How does a small helical protein get a grip on a surface with so little exposed grease? This site on a MerR family transcriptional regulator from Thermobaculum terrenum mixes long, flexible charged side chains with polar groups and only a few nonpolar ones, so binding means paying to strip water from much of it. All structures and outcomes here were computed from modelled interfaces, and none was measured.

Target: MEYRNDRSFPKYTISVVSEMTGVPVHTIRQYEQQGLIRPARTTGKTRRYSDEDVEMIMQIADLARKGINYPGIREVLRIRKEHTSNHPDKPNKQSA

Starting binder, 94 residues: MAVSEAVIRRLAELFAEALEKASGEDLSYYDRLFAEAEEELENEEGAEPLADAIFELFKPHLEDPGRYFREMRERGFGREELIAFAARELRRAQ

Computed backbone of the complex, before any changes:
């Protein structure tokens, strides 16, 4: 219920995310179609994005700005997710 | 079957307008009309497949700005033909 503390809780519309990140709406939808993000959907409504999704969108945009293509970006994101899943108690990233 | 023909026509009209105005190098108008299509569907139950279908209609334009519009024009598609085409594709998405 405390969704403002849950980074995975869906809360932003695509227009708000575009404004927050500087990423065009069509590009955010392209990221979804490429399987790079999976925003939640409300019943009978459009997509809602969590804080976690916003962070992911910014990471994707940064990698794309550096010239990394979508297959490369997908691999980077897969590696990051696989590392977190293999060590759910003790992540070795910067936060642990 | 999930949404009315009136909604389908409104979405098809947004698509046709976006193609006419977004042809060439300026995709900002595409983004605005795409966002308007998402808003049209926000109050429609069962409309998520249509939101996805509208993005699929716009997608070829994103990959090669202007090519899709030129190909449609070469096939004789004016605004009414684009609307009819889009409405057919949206019906199939339901």
């Amino acid at each position: 219920m405390e969704y403002r503390n849950d980074r995975s809780f869906p809360k932003y519309t695509i227009s708000v995310v575009s404004e927050m990140t500087g990423v065009p709406v069509h590009t955010i939808r392209q990221y979804e179609q490429q399987g790079l993000i999976r925003p939640a959907r409300t019943t009978g409504k459009t997509r809602r994005y969590s804080d976690e999704d916003v962070e992911m969108i910014m990471q994707i945009a940064d990698l794309a700005r550096k010239g990394i293509n979508y297959p490369g970006i997908r691999e980077v994101l897969r590696i990051r997710k696989e590392h977190t899943s293999n060590h759910p108690d003790k992540p070795n990233k910067q936060s642990a | 079957m999930a949404v009315s023909e009136a909604v389908i026509r409104r979405l098809a009209e947004l698509f046709a307008e976006a193609l006419e105005k977004a042809s060439g190098e300026d995709l900002s108008y595409y983004d605005r009309l795409f966002a308007e299509a998402e808003e049209e569907l926000e109050n429609e139950e069962g409309a998520e497949p249509l939101a996805d279908a509208i993005f699929e209609l716009f997608k070829p334009h994103l990959e090669d700005p202007g090519r899709y519009f030129r190909e449609m024009r070469e096939r004789g598609f004016g605004r009414e033909e684009l609307i009819a085409f889009a409405a057919r594709e949206l019906r199939r998405a339901q």

The starting binder had no reliable docked pose and served as the first running best.

## Design 1

The binder took three changes: E to T at position 38 in helix 2, K to D at position 59 in helix 3, and L to N at loop position 62. Their original contacts were unknown. The result was a poorer predicted binder, still without a trustworthy pose to explain why.

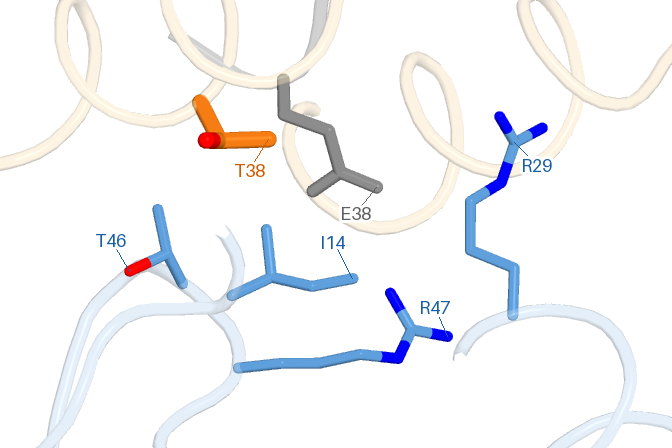
E to T at position 38 near target I14, R29, T46 and R47, with the old side chain gray, the new one orange and target residues blue. The close-ups each come from a single predicted structure, whose polar contacts are dashed; only those that persist from model to model count as bonds in the text.

## Design 2

Again from the undocked start, the changes were F to L at position 34 in helix 2 and K to Q at position 59. This gave a predicted gain and a new running best. L34 packed against target V25 and H26, while Q59 hydrogen-bonded to target Q33. Leucine may have fitted that small patch better, and dropping a lysine may have eased repulsion from a basic surface, but the effects could not be separated.

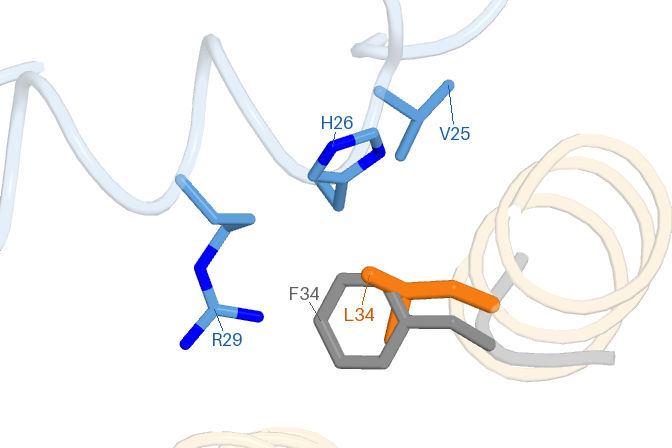
F to L at position 34, with target V25, H26 and R29.

## Design 3

Y to H at position 30 replaced a helix 2 residue that rested against target H26. It was a predicted loss, and the pose became uncertain. The smaller, more polar ring probably covered the target histidine less well.

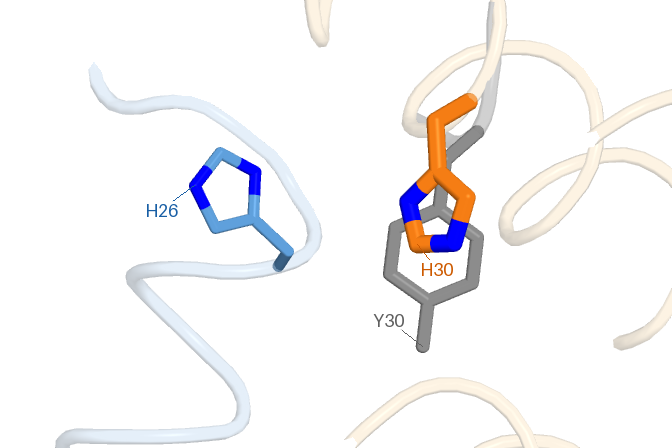
Y to H at position 30, beside target H26.

## Design 4

E to A at position 20 altered a helix 1 residue with no lasting target contact. Predicted binding was essentially unchanged, so the running best stood. The alanine also stayed clear of the target, and a hydrogen bond from binder E39 to target S15 vanished at little apparent cost.

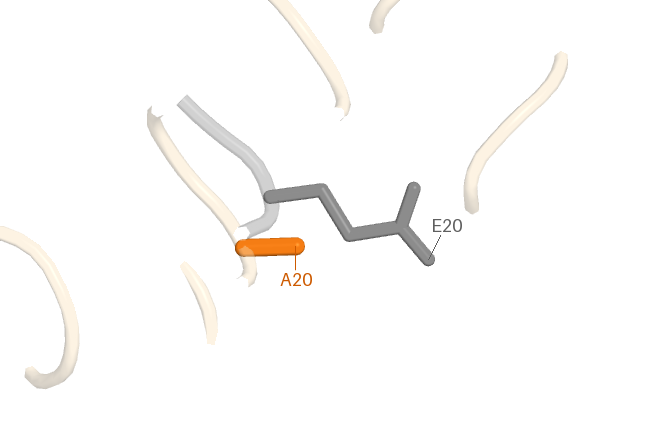
E to A at position 20, with no target residue close enough to draw.

## Design 5

A to S at position 22 added a hydroxyl to a loop residue outside the interface. This was a better predicted binder and became the running best. The serine made no steady target contact either, leaving the gain unexplained by the interface.

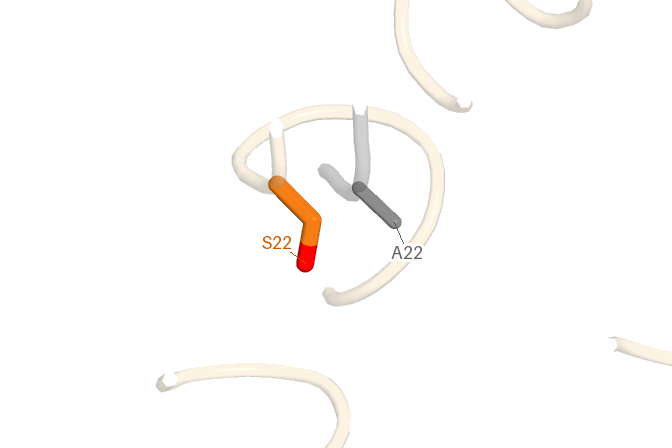
A to S at position 22, with no target residue within drawing range.

## Design 6

This design combined F to L at position 15 in helix 1 with Y to Q at position 29 and Y to L at position 30 in helix 2. Only Y30 had contacted the target, at H26. A large predicted loss followed. L30 merely grazed H26, and although binder L62 moved against that histidine, binder E38 lost its packing and backbone hydrogen bond with target R47. Removing three aromatic rings may also have loosened the binder's fold.

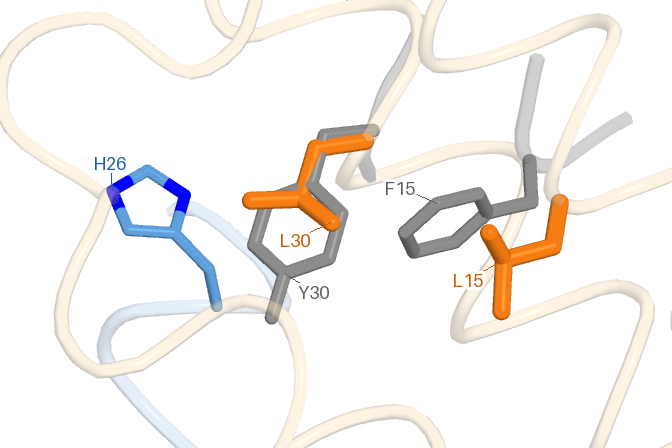
Y to L at position 30 and F to L at position 15, with target H26.

## Design 7

E to I at position 38 replaced a glutamate that packed on target I14 and R47, hydrogen-bonded to the R47 backbone and formed a salt bridge with its side chain. The design was a far poorer predicted binder, with no dependable pose. Isoleucine can make neither polar interaction, which suggested that the carboxylate was an anchor.

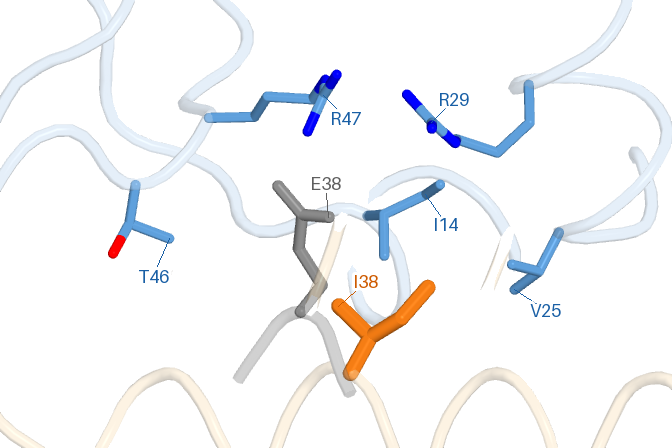
E to I at position 38, among target I14, V25, R29, T46 and R47.

## Design 8

The changes were Y to V at position 30, E to D at loop position 48, and D to G at position 52 in helix 3. Y30 had lain against target H26, E48 had paired with target R41, and D52 had salt-bridged target R29, R41 and R47. Together they caused a large predicted loss. D48 kept its salt bridge, but V30 left H26 and G52 only brushed R29. Binder E38 also lost its backbone hydrogen bond, while binder L62 reached H26. Leaving three arginines without their shared aspartate was plausibly a major cost.

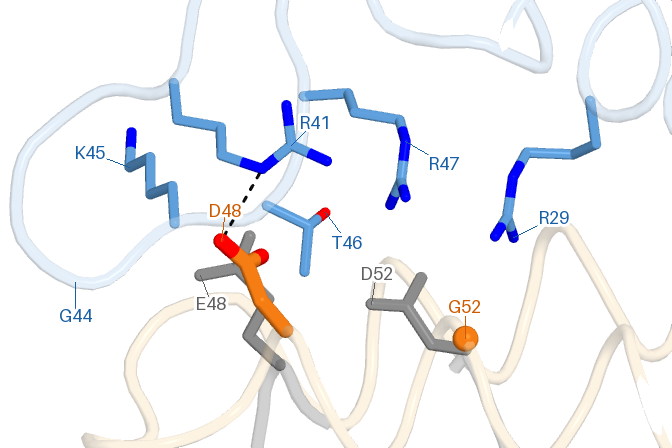
E to D at position 48 and D to G at position 52, with target R29, R41, G44, K45, T46 and R47.

## Design 9

A to S at position 51 changed a helix 3 residue in faint contact with target R29. A predicted gain made this the running best. S51 hydrogen-bonded to R29, and binder Q59 gained a hydrogen bond to target Q30. The hydroxyl apparently gave the arginine a partner while adding little bulk.

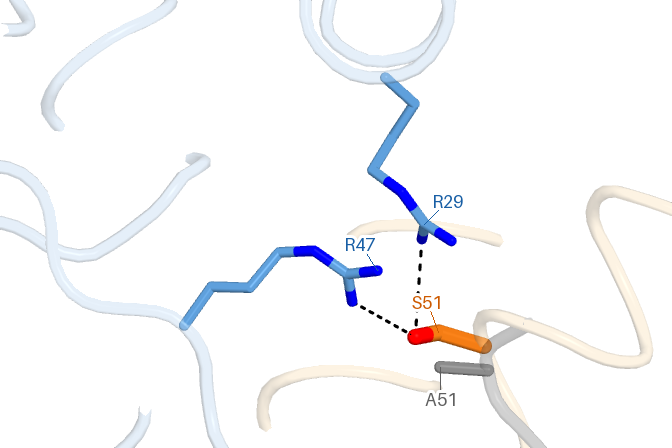
A to S at position 51, near target R29 and R47.

## Design 10

Next came E to N at position 42 in helix 2, with F to W at position 55 and Q to Y at position 59 in helix 3. E42 had salt-bridged target R48, F55 had lain across target R29, Q30 and Q33, and Q59 had hydrogen-bonded to Q30. The outcome was a much poorer predicted binder. N42 hydrogen-bonded to target T46 instead, W55 shifted from Q33 toward H26, and Y59 hardly reached the glutamines. Binder E38 and S51 lost their hydrogen bonds too, so the larger rings may have pushed the helices out of place.

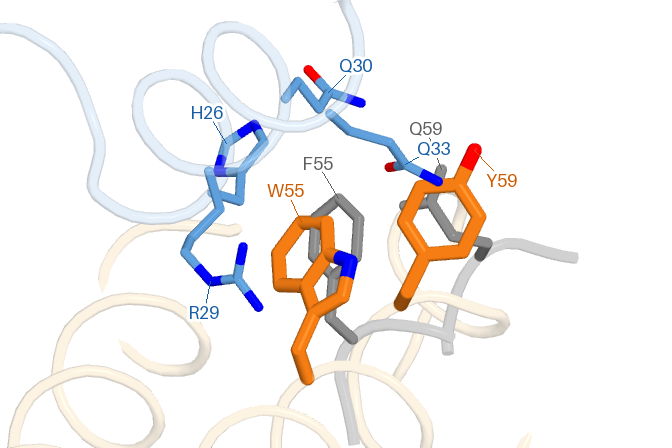
F to W at position 55 and Q to Y at position 59, with target H26, R29, Q30 and Q33.

## Design 11

E to A at position 20 was paired with F to V at position 58 in helix 3, neither of which had steadily contacted the target. This was a predicted loss. The replacements stayed off the target, but binder Y30, E38 and Q59 each lost a contact, while S51 and L62 each gained one. Since A20 had been harmless earlier, suspicion fell on V58, perhaps through weaker packing within the binder.

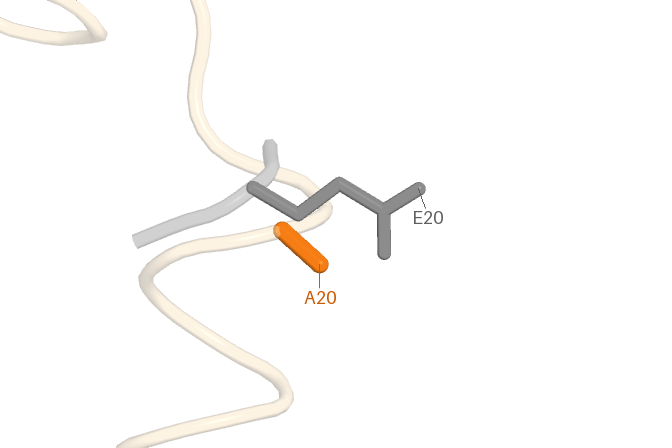
E to A at position 20, too far from the target for any of its residues to be drawn.

## Design 12

Helix 3 received P to E at position 49 and S to W at position 51. The proline had no regular target contact, while the serine hydrogen-bonded to target R29. The predicted loss was large, and no reliable pose remained. Tryptophan may have crowded a spot that had accommodated alanine and serine, though removing the proline could also have mattered.

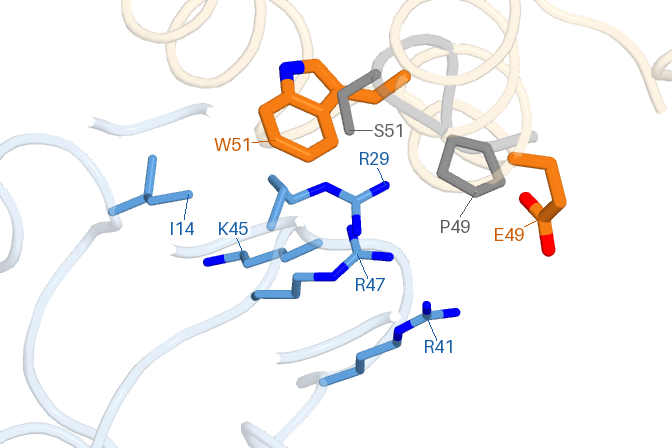
S to W at position 51 and P to E at position 49, with target I14, R29, R41, K45 and R47.

## Design 13

P to G at position 65 changed a helix 4 residue that lacked any steady target contact. It produced a far poorer predicted binder. Glycine made no lasting contact either, yet binder E38 stopped packing on target R47 and binder Q59 lost its bond to target Q30. Added backbone flexibility may have unsettled the binding face.

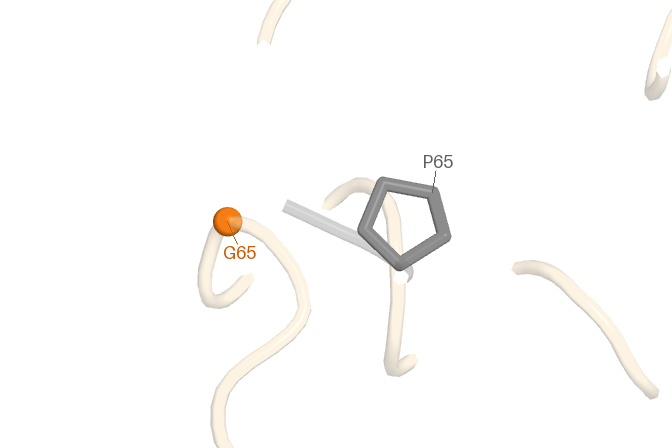
P to G at position 65, with the old binder laid onto the new pose and no target residue near enough to draw.

## Design 14

The changes were E to Q at position 38, E to M at position 42, and E to D at loop position 45. E38 had packed on target I14, T46 and R47 and made both polar links to R47, E42 had paired with target R48, and E45 had no stable contact. A predicted loss resulted. Q38 kept the packing but hydrogen-bonded to target R29 instead, M42 leaned on T46, and D45 remained free. Binder E48 picked up R47, while Q59 lost target Q30. Neutral side chains apparently could not replace the two original salt bridges.

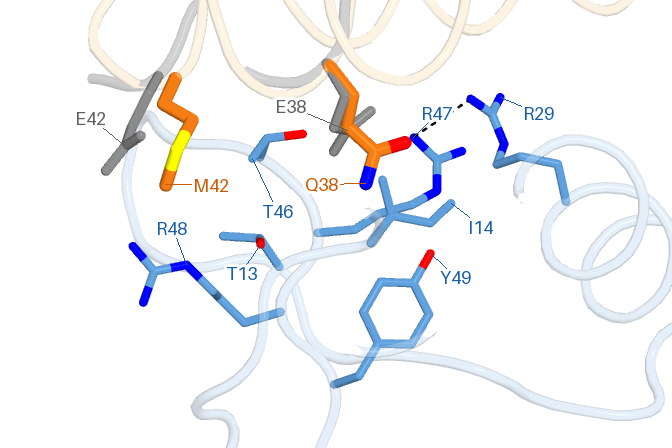
E to Q at position 38 and E to M at position 42, with target T13, I14, R29, T46, R47, R48 and Y49.

## Design 15

Here A to M at position 35 in helix 2 joined E to Q at position 38 and D to E at position 52. A35 had skimmed target I14, S15 and V25, E38 had held R47, and D52 had bridged three target arginines. This was a much poorer predicted binder. M35 packed on S15 and V25, but Q38 let go of R47, E52 missed R41, and binder Q59 lost its hydrogen bond. Both charge and side-chain length seemed to matter around the arginines.

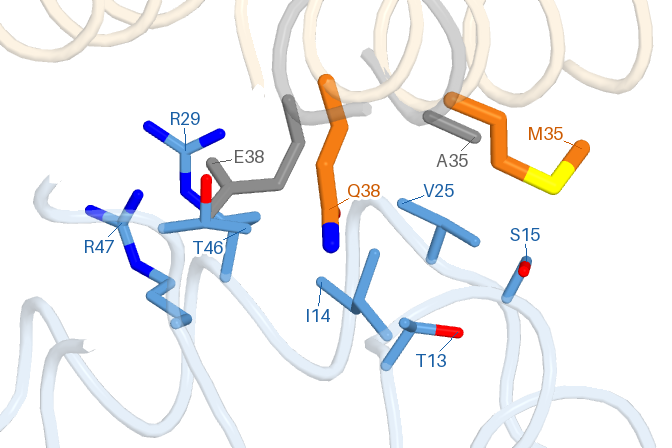
E to Q at position 38 and A to M at position 35, with target T13, I14, S15, V25, R29, T46 and R47.

## Design 16

This design made E to L at loop position 44, Q to R at position 59, and L to N at position 62. E44 had grazed target G44, Q59 had hydrogen-bonded to target Q30, and L62 had brushed that same glutamine. The combination brought a large predicted loss. L44 left the target, and R59 and N62 made only glancing contacts. Binder D31 and E38 lost packing on target H26 and I14, respectively. Extra positive charge may have suited this basic surface poorly.

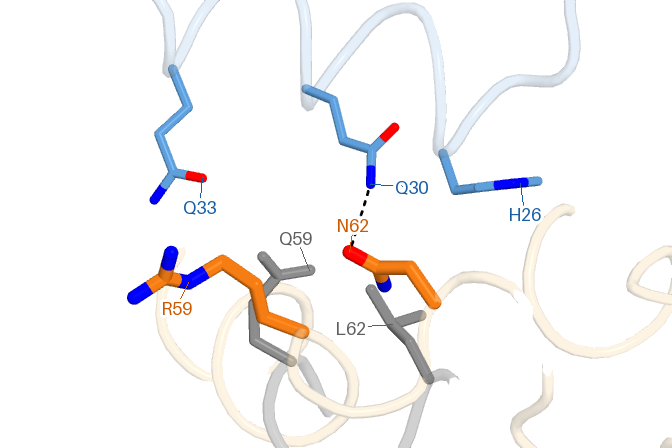
Q to R at position 59 and L to N at position 62, with target H26, Q30 and Q33.

## Design 17

L to I at position 62, which lightly touched target Q30, came with L to I at position 90, away from the interface in helix 5. Predicted binding hardly moved, and neither change was kept. I62 packed on target H26 without evident benefit, and I90 stayed clear of the target.

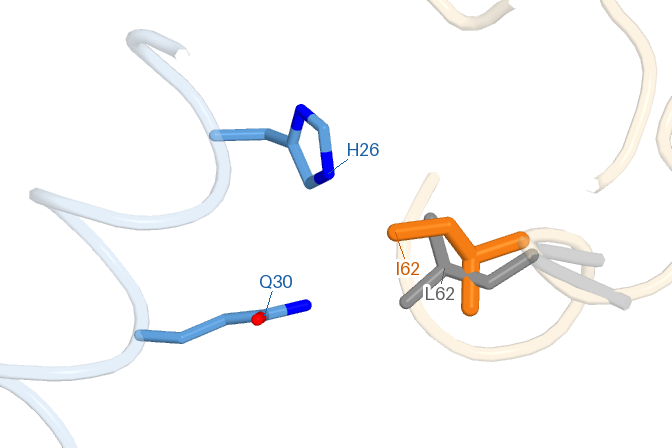
L to I at position 62, beside target H26 and Q30.

## Design 18

The changes were A to V at position 35, E to Y at position 40 in helix 2, and L to I at position 62. A35 and L62 had only skimmed the target, and E40 had no steady contact. The design was a better predicted binder and took over as the running best. V35 packed on target S15 and V25, I62 met H26, and Y40 stayed off the target, while binder D31 gave up contacts with P24 and the V25 backbone. Valine filling a small gap was a plausible explanation, although no design tested it alone.

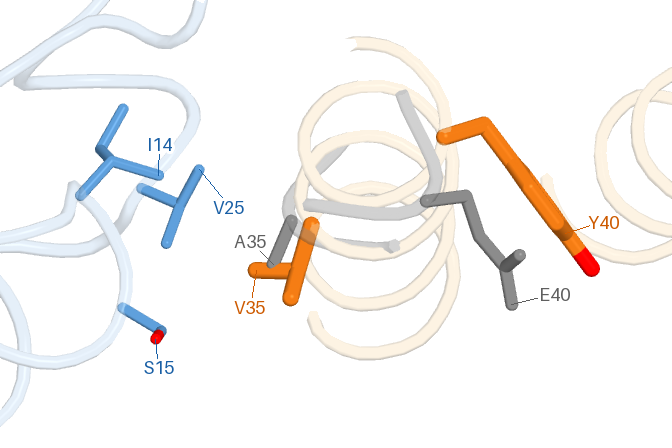
A to V at position 35 and E to Y at position 40, with target I14, S15 and V25.

## Design 19

Helix 2 took D to A at position 31, E to T at position 38, and E to Q at position 42. D31 had packed on target V25 and H26 and hydrogen-bonded to the histidine's backbone and side chain, while E38 and E42 had paired with target R47 and R48. The predicted loss was large, and the pose became unreliable. Removing three carboxylates probably stripped this helix of its polar anchors.

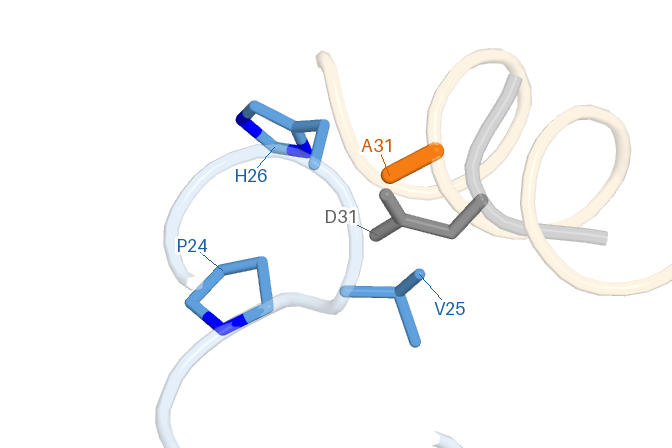
D to A at position 31 near target P24, V25 and H26, with the variant laid onto the earlier design's pose.

## What this target wants from a binder

The overall best was design 18, a far better predicted binder than the start, with a confidently modelled interface. It carried S22, L34, V35, Y40, S51, Q59 and I62.

Final binder: MAVSEAVIRRLAELFAEALEKSSGEDLSYYDRLLVEAEEYLENEEGAEPLSDAIFELFQPHIEDPGRYFREMRERGFGREELIAFAARELRRAQ

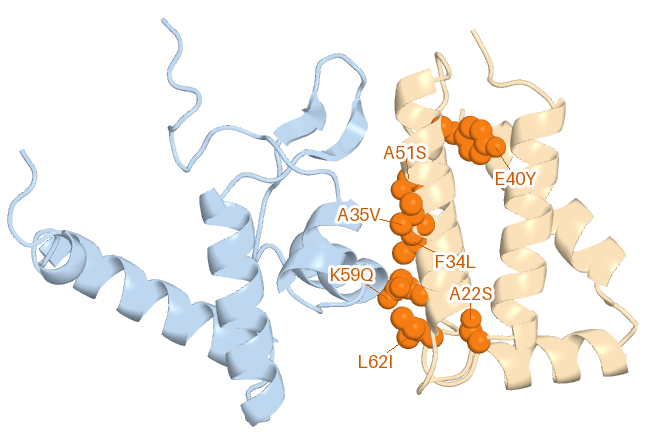
The final complex, with the target pale blue, the binder pale orange and side chains that differ from the start as orange spheres.

The predictions favored well-placed acids on binder helices 2 and 3. The clearest case was E38, gripping target R47 through both side chain and backbone. D52 bridged target R29, R41 and R47, E42 paired with R48, loop residue E48 paired with K45 in the final model, and D31 hydrogen-bonded to H26. A small hydroxyl at binder position 51 suited target R29.

They also favored nonpolar cover around target V25 and H26, supplied by binder L27, Y30, L34, V35 and I62, with tyrosine preferred at position 30. Binder F55 lay across target R29, Q30 and Q33.

The predictions argued against neutralizing the interface acids, shrinking Y30, or adding bulk at positions 51 and 55, though much of that evidence came from combined changes. They also argued against glycine in place of binder P65, even though that position made no steady contact with the target.